Designing a minibinder against a copper(I)-binding protein

How does a helical protein grip a surface where greasy and polar side chains lie side by side? This site on the copper(I)-binding protein of Pleionea mediterranea poses that problem. Its strands mix flexible, nonpolar methionines with histidines, which can both pack and form hydrogen bonds, and its loops are similarly mixed. Covering nonpolar surface is generally favorable, but a polar group stripped of water needs a new partner.

Target sequence: MGFTQLSASEAESKQDSNLENKQDSKQDTEILKIENAWVRSVLPVQRSTAMYMTLTNHSSTAVELLEVTLDIAKHSMMHQTVEQEGVSSMKHQSSITLAPKQTVEFNPGGLHVMLMGLNHPVSEQQVVNGVLHFSDGSKQKFTVPVKSAE

Starting binder, 70 residues: DDEFYELMDQFLHFLHTKLNSPNAEEELSYFLDEFEKILESVDEGDEDYEFIEQEIELAEYLLREKRKRQ

In silico complex, binder last:
């Protein structure tokens, strides 16, 4: 008669502790192969920089990348330098679709991730955390080193 | 909106490649003037306002550093 009440109370207390420790079940998902990723090291006073990488879709279905975010930046956007008749201009990239087996390169002077509102100076020896955000709502976590372009 | 991001892209490239060039002070003045023009057209409540201000402050700082070198 009186034992049912005690069991419910203790079970709730222990559940809270376990639930917070087990939120990381999706860290292994690799949707795109990421190669040669790096964030450009900049002057300590700079509050913006860029990230580069090579992305490959090894799957049999198209994948649409919407956004790349990094923990060091308040805002980010994908950006493409476009040359027409010797004149360079910029094109905002709201998304990038990778067909099956397609590789897309982010390089200096081309496609890149612009990072703004840097929280702290960005220097070599740092490794920072990022997330790829896809149109189907899935996410892929990654790490990326800060490097000088030399 | 797009104008700021394009200018910021050009500024990042300049900082990486040309900051130590003979024309750096003149180019810094150009970027400062252009960022200030953009700021005048952007509402203070716009999220980009603070980012534009940060680029202005950076360009001003770098100009002062160049002028100290004479």
């Amino acid at each position: 008669m009186g034992f049912t009440q005690l069991s419910a109370s203790e079970a709730e207390s222990k559940q809270d502790s376990n639930l917070e420790n087990k939120q990381d079940s999706k860290q292994d998902t690799e949707i795109l192969k990421i190669e040669n990723a790096w964030v450009r090291s900049v002057l300590p006073v700079q509050r913006s920089t860029a990230m580069y990488m090579t992305l490959t879709n090894h799957s049999s279905t198209a994948v649409e990348l919407l956004e790349v975010t990094l923990d060091i930046a308040k805002h980010s956007m994908m950006h493409q330098t476009v040359e027409q008749e010797g004149v360079s201009s910029m094109k905002h990239q709201s998304s990038i679709t990778l067909a099956p087996k397609q590789t897309v390169e982010f390089n200096p002077g081309g496609l890149h991730v612009m990072l703004m509102g840097l929280n702290h100076p960005v220097s070599e020896q740092q490794v920072v955390n990022g997330v790829l955000h896809f149109s189907d709502g899935s996410k892929q976590k990654f790490t990326v080193p800060v490097k000088s372009a030399e | 909106d797009d104008e700021f991001y394009e200018l910021m892209d050009q500024f990042l490239h300049f900082l990486h490649t040309k900051l130590n060039s003979p024309n750096a002070e003149e180019e810094l003045s150009y970027f400062l003037d252009e960022f200030e023009k953009i700021l005048e057209s952007v509402d203070e409540g716009d999220e980009d306002y603070e980012f534009i201000e940060q680029e202005i402050e950076l360009a001003e700082y770098l100009l002062r550093e160049k002028r100290k070198r004479q």

The binder meets the target through helices 1 and 3. All structures and effects described here are predictions from a model, untested by experiment. Each mutant is made from and compared with the working design, the best so far. Target residues are labelled as such, and all others belong to the binder.

1. D9E/Q54N lengthens Asp9 in helix 1, which hydrogen-bonds to target His79 and His112, and shortens Gln54 in helix 3, which rests against target Arg47. Computed binding is about unchanged. Glu9 keeps the bond to target His112 but trades target His79 for Met90, while Asn54 retains its predecessor's contact.

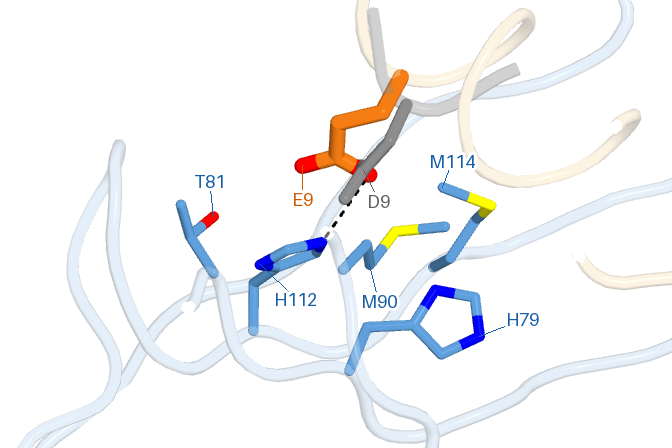
D9E near target His79, Met90 and His112, with the old side chain gray, the new one orange and target residues blue. Throughout, dashed lines are the polar contacts of just the one model drawn; the description keeps to bonds found in a majority of the models.

2. F4L/D9Q shrinks Phe4, which only grazes target Met116, and removes the charge from Asp9 beside the target histidines. The mutant is predicted to bind far worse. No reliable bound arrangement emerges. An amide may be a poor substitute for the carboxylate, though losing Phe4 could also matter.

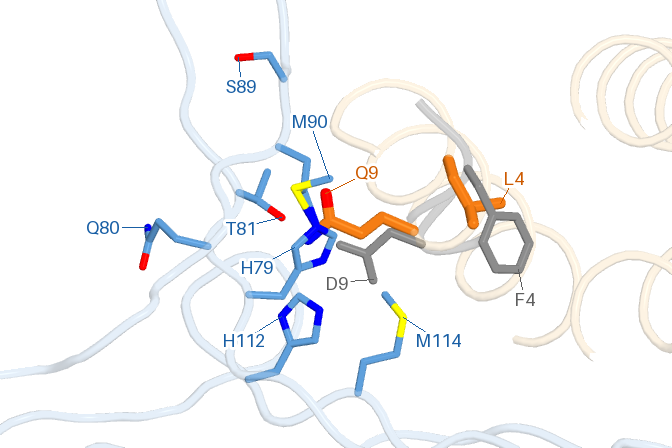
F4L/D9Q laid onto the earlier design's pose, near target His79, Met90 and His112.

3. D2E/L15M changes both ends of helix 1: Asp2 has no lasting target contact, and Leu15 lies against target Gln46. Predicted binding stays about level. Glu2 remains free and Met15 meets the same glutamine, consistent with an exchange of similarly sized nonpolar groups.

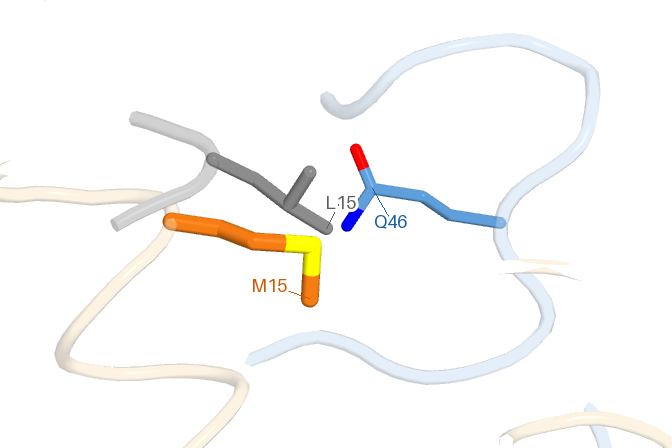
L15M beside target Gln46.

4. D9N/E55L neutralizes Asp9, partner of the target histidines, and Glu55 in helix 3, which hydrogen-bonds to target Ser48. Computed binding goes down sharply. The binder cannot be placed with confidence. Leucine's side chain cannot hydrogen-bond and asparagine is a weaker acceptor than aspartate, so either helix may have lost an anchor.

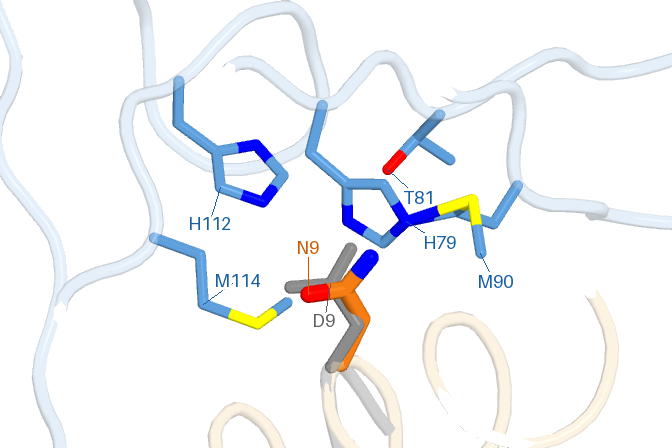
D9N overlaid on the earlier design's pose, with target His79, His112 and Met114.

5. H16R replaces a helix 1 histidine that touches and hydrogen-bonds to target Arg40. It is expected neither to help nor to hurt. Arg16 still contacts that arginine, bringing like charges together, and Asp9 loses its bonds to the target histidines. These contacts do not explain the tolerance, which cautions against relying on any single modelled bond.

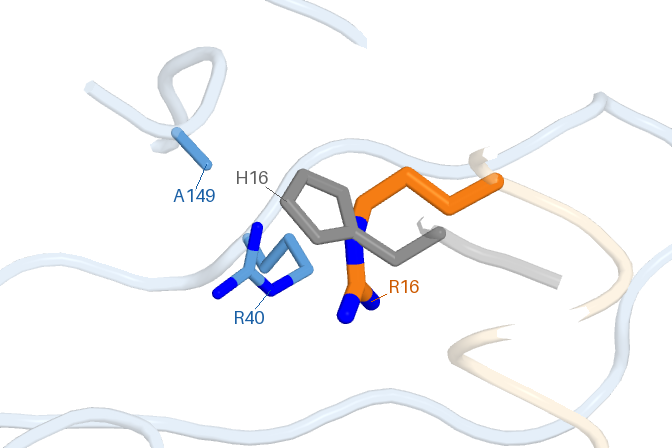
H16R with target Arg40 and Ala149.

6. D9R reverses the charge of Asp9, which sits against target His79, His112 and Met114. This is predicted to impair binding severely. No dependable complex is obtained, and here position 9 alone is responsible. A long cation probably fits poorly where a compact anion accepts hydrogen bonds.

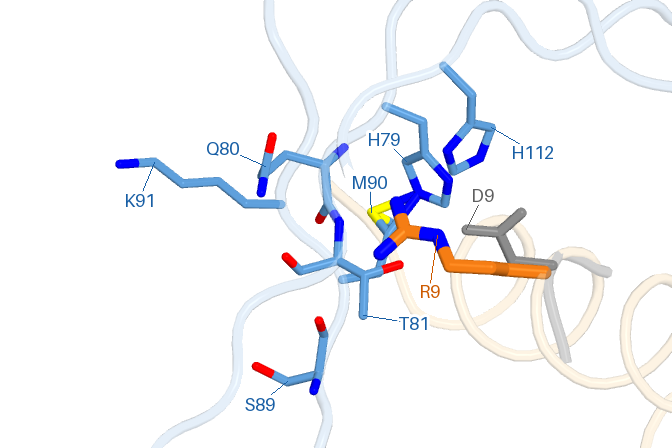
D9R placed on the earlier design's pose, near target His79, Met90 and His112.

7. E6I/L15F alters Glu6, which lies on target Met90, and Leu15, next to target Gln46. Computed binding goes down. Ile6 keeps the methionine contact and Phe15 additionally reaches target Leu43, but Asp9 no longer packs against target His79. The bulky ring may shift helix 1, although the two effects cannot be separated.

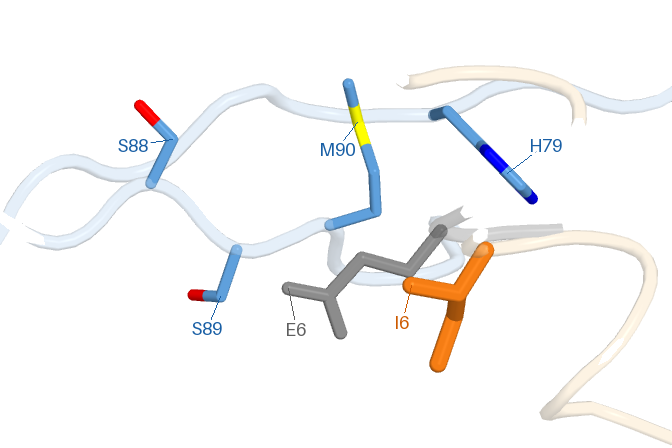
E6I near target His79, Ser89 and Met90.

8. D9E/F51L again lengthens Asp9 at the target histidines and also replaces Phe51 of helix 3, which covers target Lys74, His75, Met116 and Gly117. The pair is expected to hurt. Leu51 reaches only target His75 and Met116, and Met8 loses target Met116. Since Glu9 is tolerated in mutant 1, the missing ring is the likelier cause.

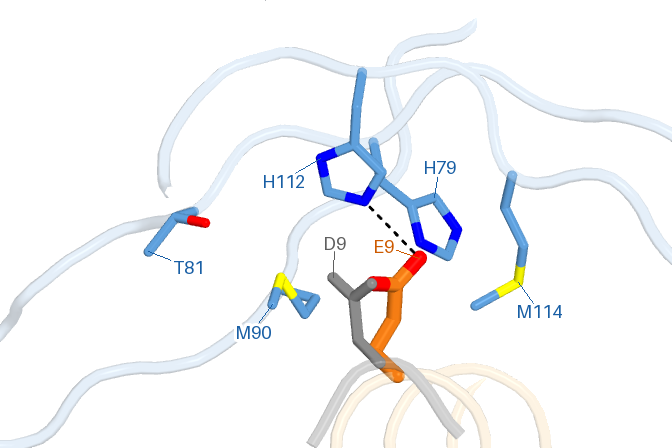
D9E among target His79, Met90, His112 and Met114.

9. D2E/M8I extends the unengaged Asp2 and replaces Met8, which nestles against target Met114 and Met116. The mutant is predicted to bind better and becomes the working design. Ile8 keeps both methionine contacts, Glu2 brushes target His92, and Gln10 gains target Ser89. The stiffer isoleucine may lose less freedom on binding, but D2E could contribute too.

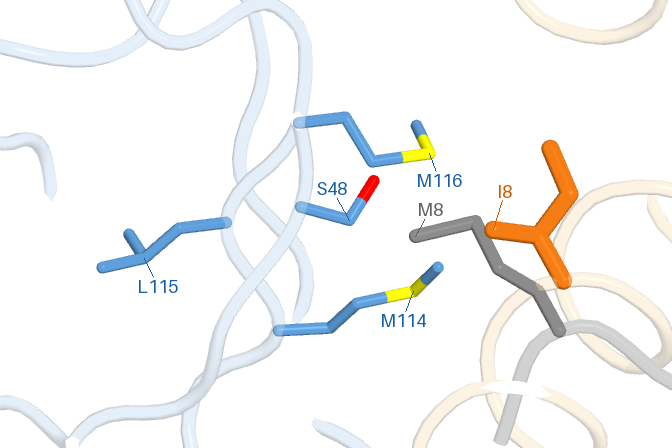
M8I beside target Met114 and Met116.

10. F51L/E55D shrinks Phe51, now against target His75 and Met116, and Glu55, the partner of target Ser48. Computed binding goes down steeply. Leu51 hardly reaches the target, Asp55 makes no stable contact, and the salt bridge from Glu50 to target Lys74 disappears. The smaller side chains seem to leave helix 3 poorly seated.

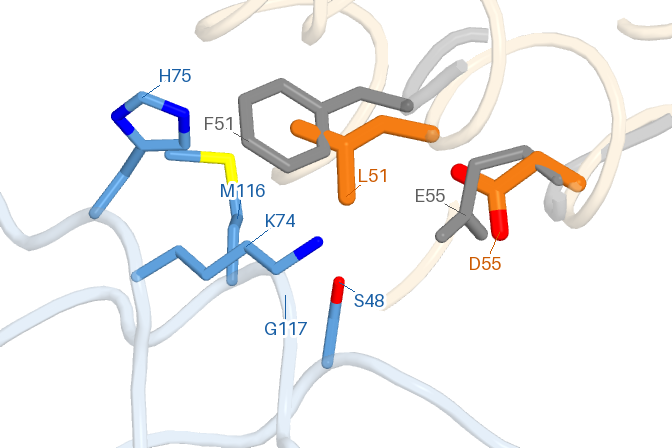
F51L/E55D with target Ser48, Lys74, His75 and Met116.

11. I8P/F51Y changes Ile8, on target Met114 and Met116, and Phe51, on target His75 and Met116. Together they are predicted to impair binding greatly. The model finds no convincing placement. Proline may disrupt the middle of helix 1, or the tyrosine hydroxyl may be buried without a partner.

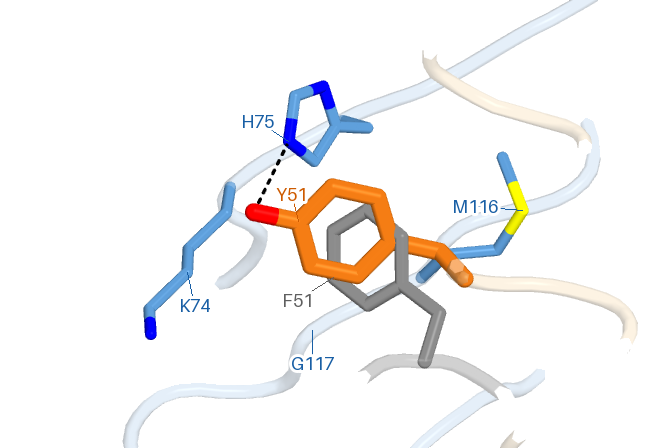
F51Y near target Lys74, His75, Met116 and Gly117.

12. E6P puts proline in place of Glu6, a neighbor of target Met90. Computed binding hardly moves. Pro6 preserves the contact, suggesting that the charge is dispensable and that this earlier part of the helix can accommodate proline.

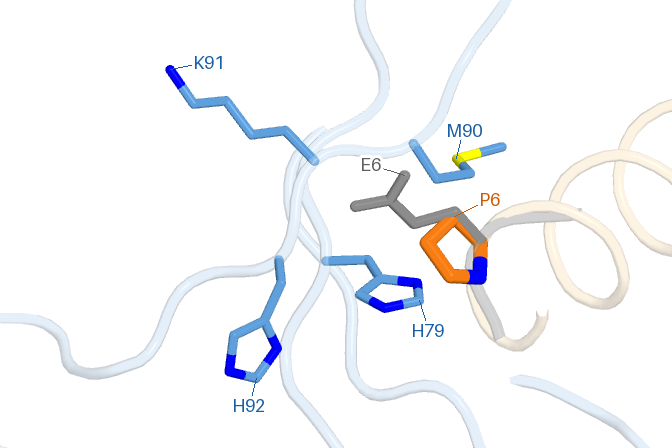
E6P near target Met90 and His92.

13. L15V trims Leu15, which by now only skims target Gln46. The substitution is predicted to improve binding and is carried forward. Val15 touches that glutamine just as lightly, so the contacts offer no explanation.

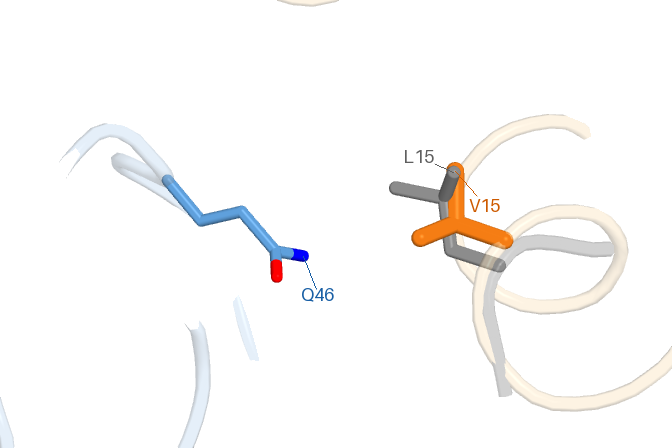
L15V beside target Gln46.

14. Q10E/H16N changes Gln10, against target Ser89, and His16, hydrogen-bonded to target Arg40. The mutant is predicted to bind about equally well. Glu10 and Glu6 gain hydrogen bonds to the backbone of target Met90 and His92, respectively, while Asn16 touches the arginine without bonding. Gains and losses may cancel.

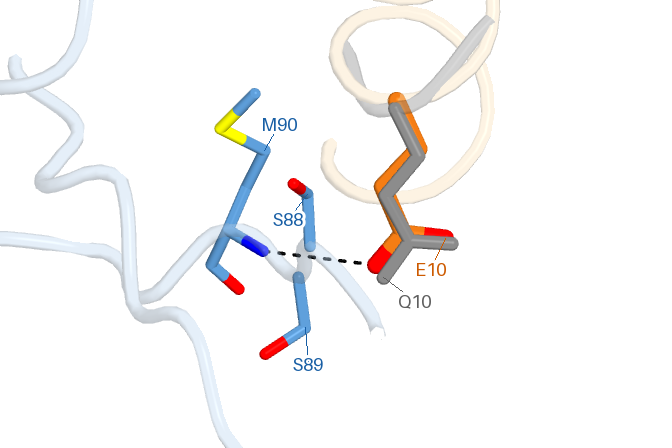
Q10E with target Ser88, Ser89 and Met90.

15. D48E/L58F modifies helix 3, where Asp48 has no regular target partner and Leu58 leans on target Gln46. Computed binding goes up, and both substitutions join the working design. Glu48 stays unengaged, whereas Phe58 spreads across target Leu43, Val45 and Gln46. Glu57 gains target Val45 and Tyr61 gains target Pro44, though helix 1 loses some contacts. Fuller coverage of this largely nonpolar loop is a plausible reason, but L58F is not tested alone.

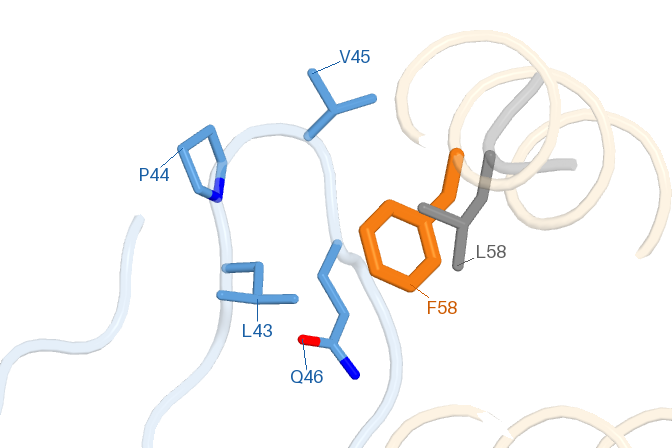
L58F against target Leu43, Pro44, Val45 and Gln46.

16. Q10E/S29E adds charge at Gln10, now touching target Met90, and at Ser29 in helix 2, which lacks a steady target contact. Little change in binding is expected. Glu10 switches to target Ser89 and Glu29 stays free, so neither charge appears to find a useful partner.

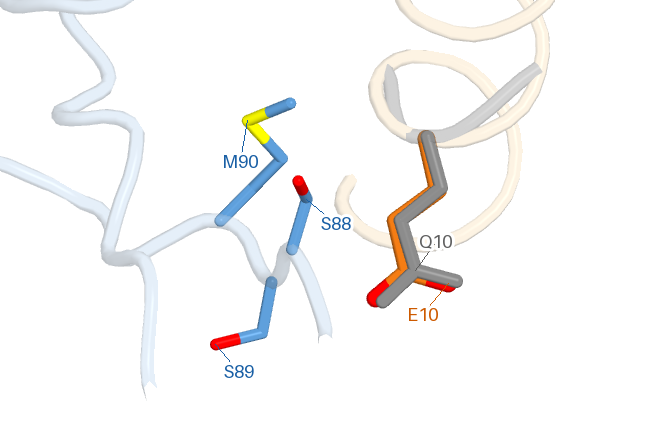
Q10E beside target Ser88, Ser89 and Met90.

17. H16F/F58K replaces His16, which touches target Arg40 and makes a backbone hydrogen bond with it, and Phe58 on the target loop. This mutant is predicted to bind worse. Phe16 keeps those interactions and adds target Val42. Lys58 bonds to target Ser48 but abandons target Leu43 and Val45, and Tyr61 loses target Pro44. Uncovering the loop probably outweighs the gains, although Phe16 may share the cost.

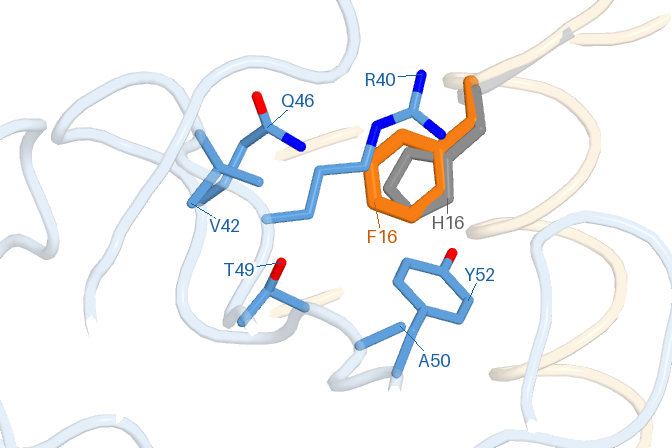
H16F near target Arg40, Val42 and Tyr52.

18. H16N/E27F changes His16, still against target Arg40, and Glu27 in helix 2, outside the interface. Computed binding remains about the same. Asn16 keeps the contact without the backbone bond, and Phe27 finds no target partner, again suggesting that position 16 is permissive.

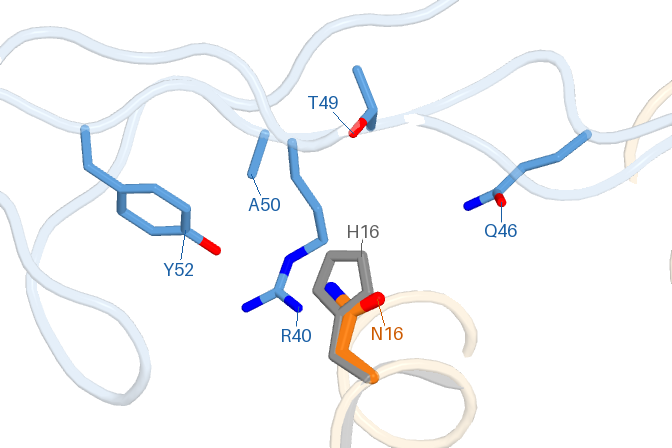
H16N near target Arg40, Thr49 and Tyr52.

The best design is mutant 15, which carries D2E/M8I/L15V/D48E/L58F. It is predicted to bind far better than the starting binder, with a confidently modelled interface.

Final sequence: DEEFYELIDQFLHFVHTKLNSPNAEEELSYFLDEFEKILESVDEGDEEYEFIEQEIEFAEYLLREKRKRQ

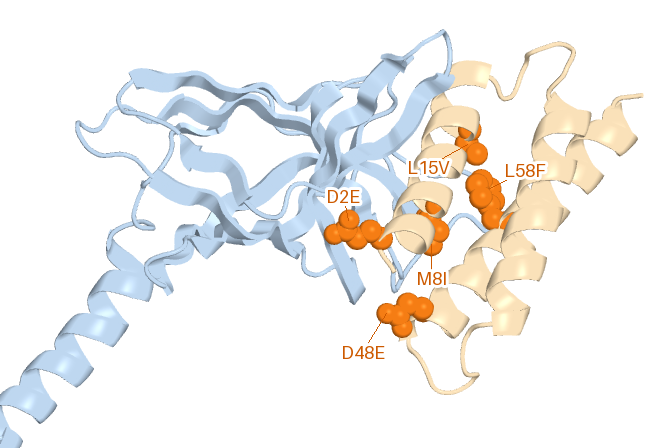
The final complex, with the target pale blue, the binder pale orange and side chains that differ from the start as orange spheres.

The predictions favor nonpolar packing flanked by well-placed acids. On helix 1, that means isoleucine at position 8, alongside the unvaried Tyr5, over target Met114 and Met116, and aspartate or glutamate at position 9 by the target histidines. Valine is preferred to leucine at position 15. On helix 3, they favor Phe51 over target His75 and Met116, Glu55 reaching target Ser48, and Phe58 across the target loop from Leu43 to Gln46. Positions 6, 10 and 16 appear more forgiving.

The clearest thing to avoid is arginine at position 9. On the less direct evidence of paired substitutions, the predictions also disfavor neutral amides at 9, proline at 8, a bulky ring at 15, leucine or tyrosine at 51, a shorter or nonpolar side chain at 55, and lysine at 58.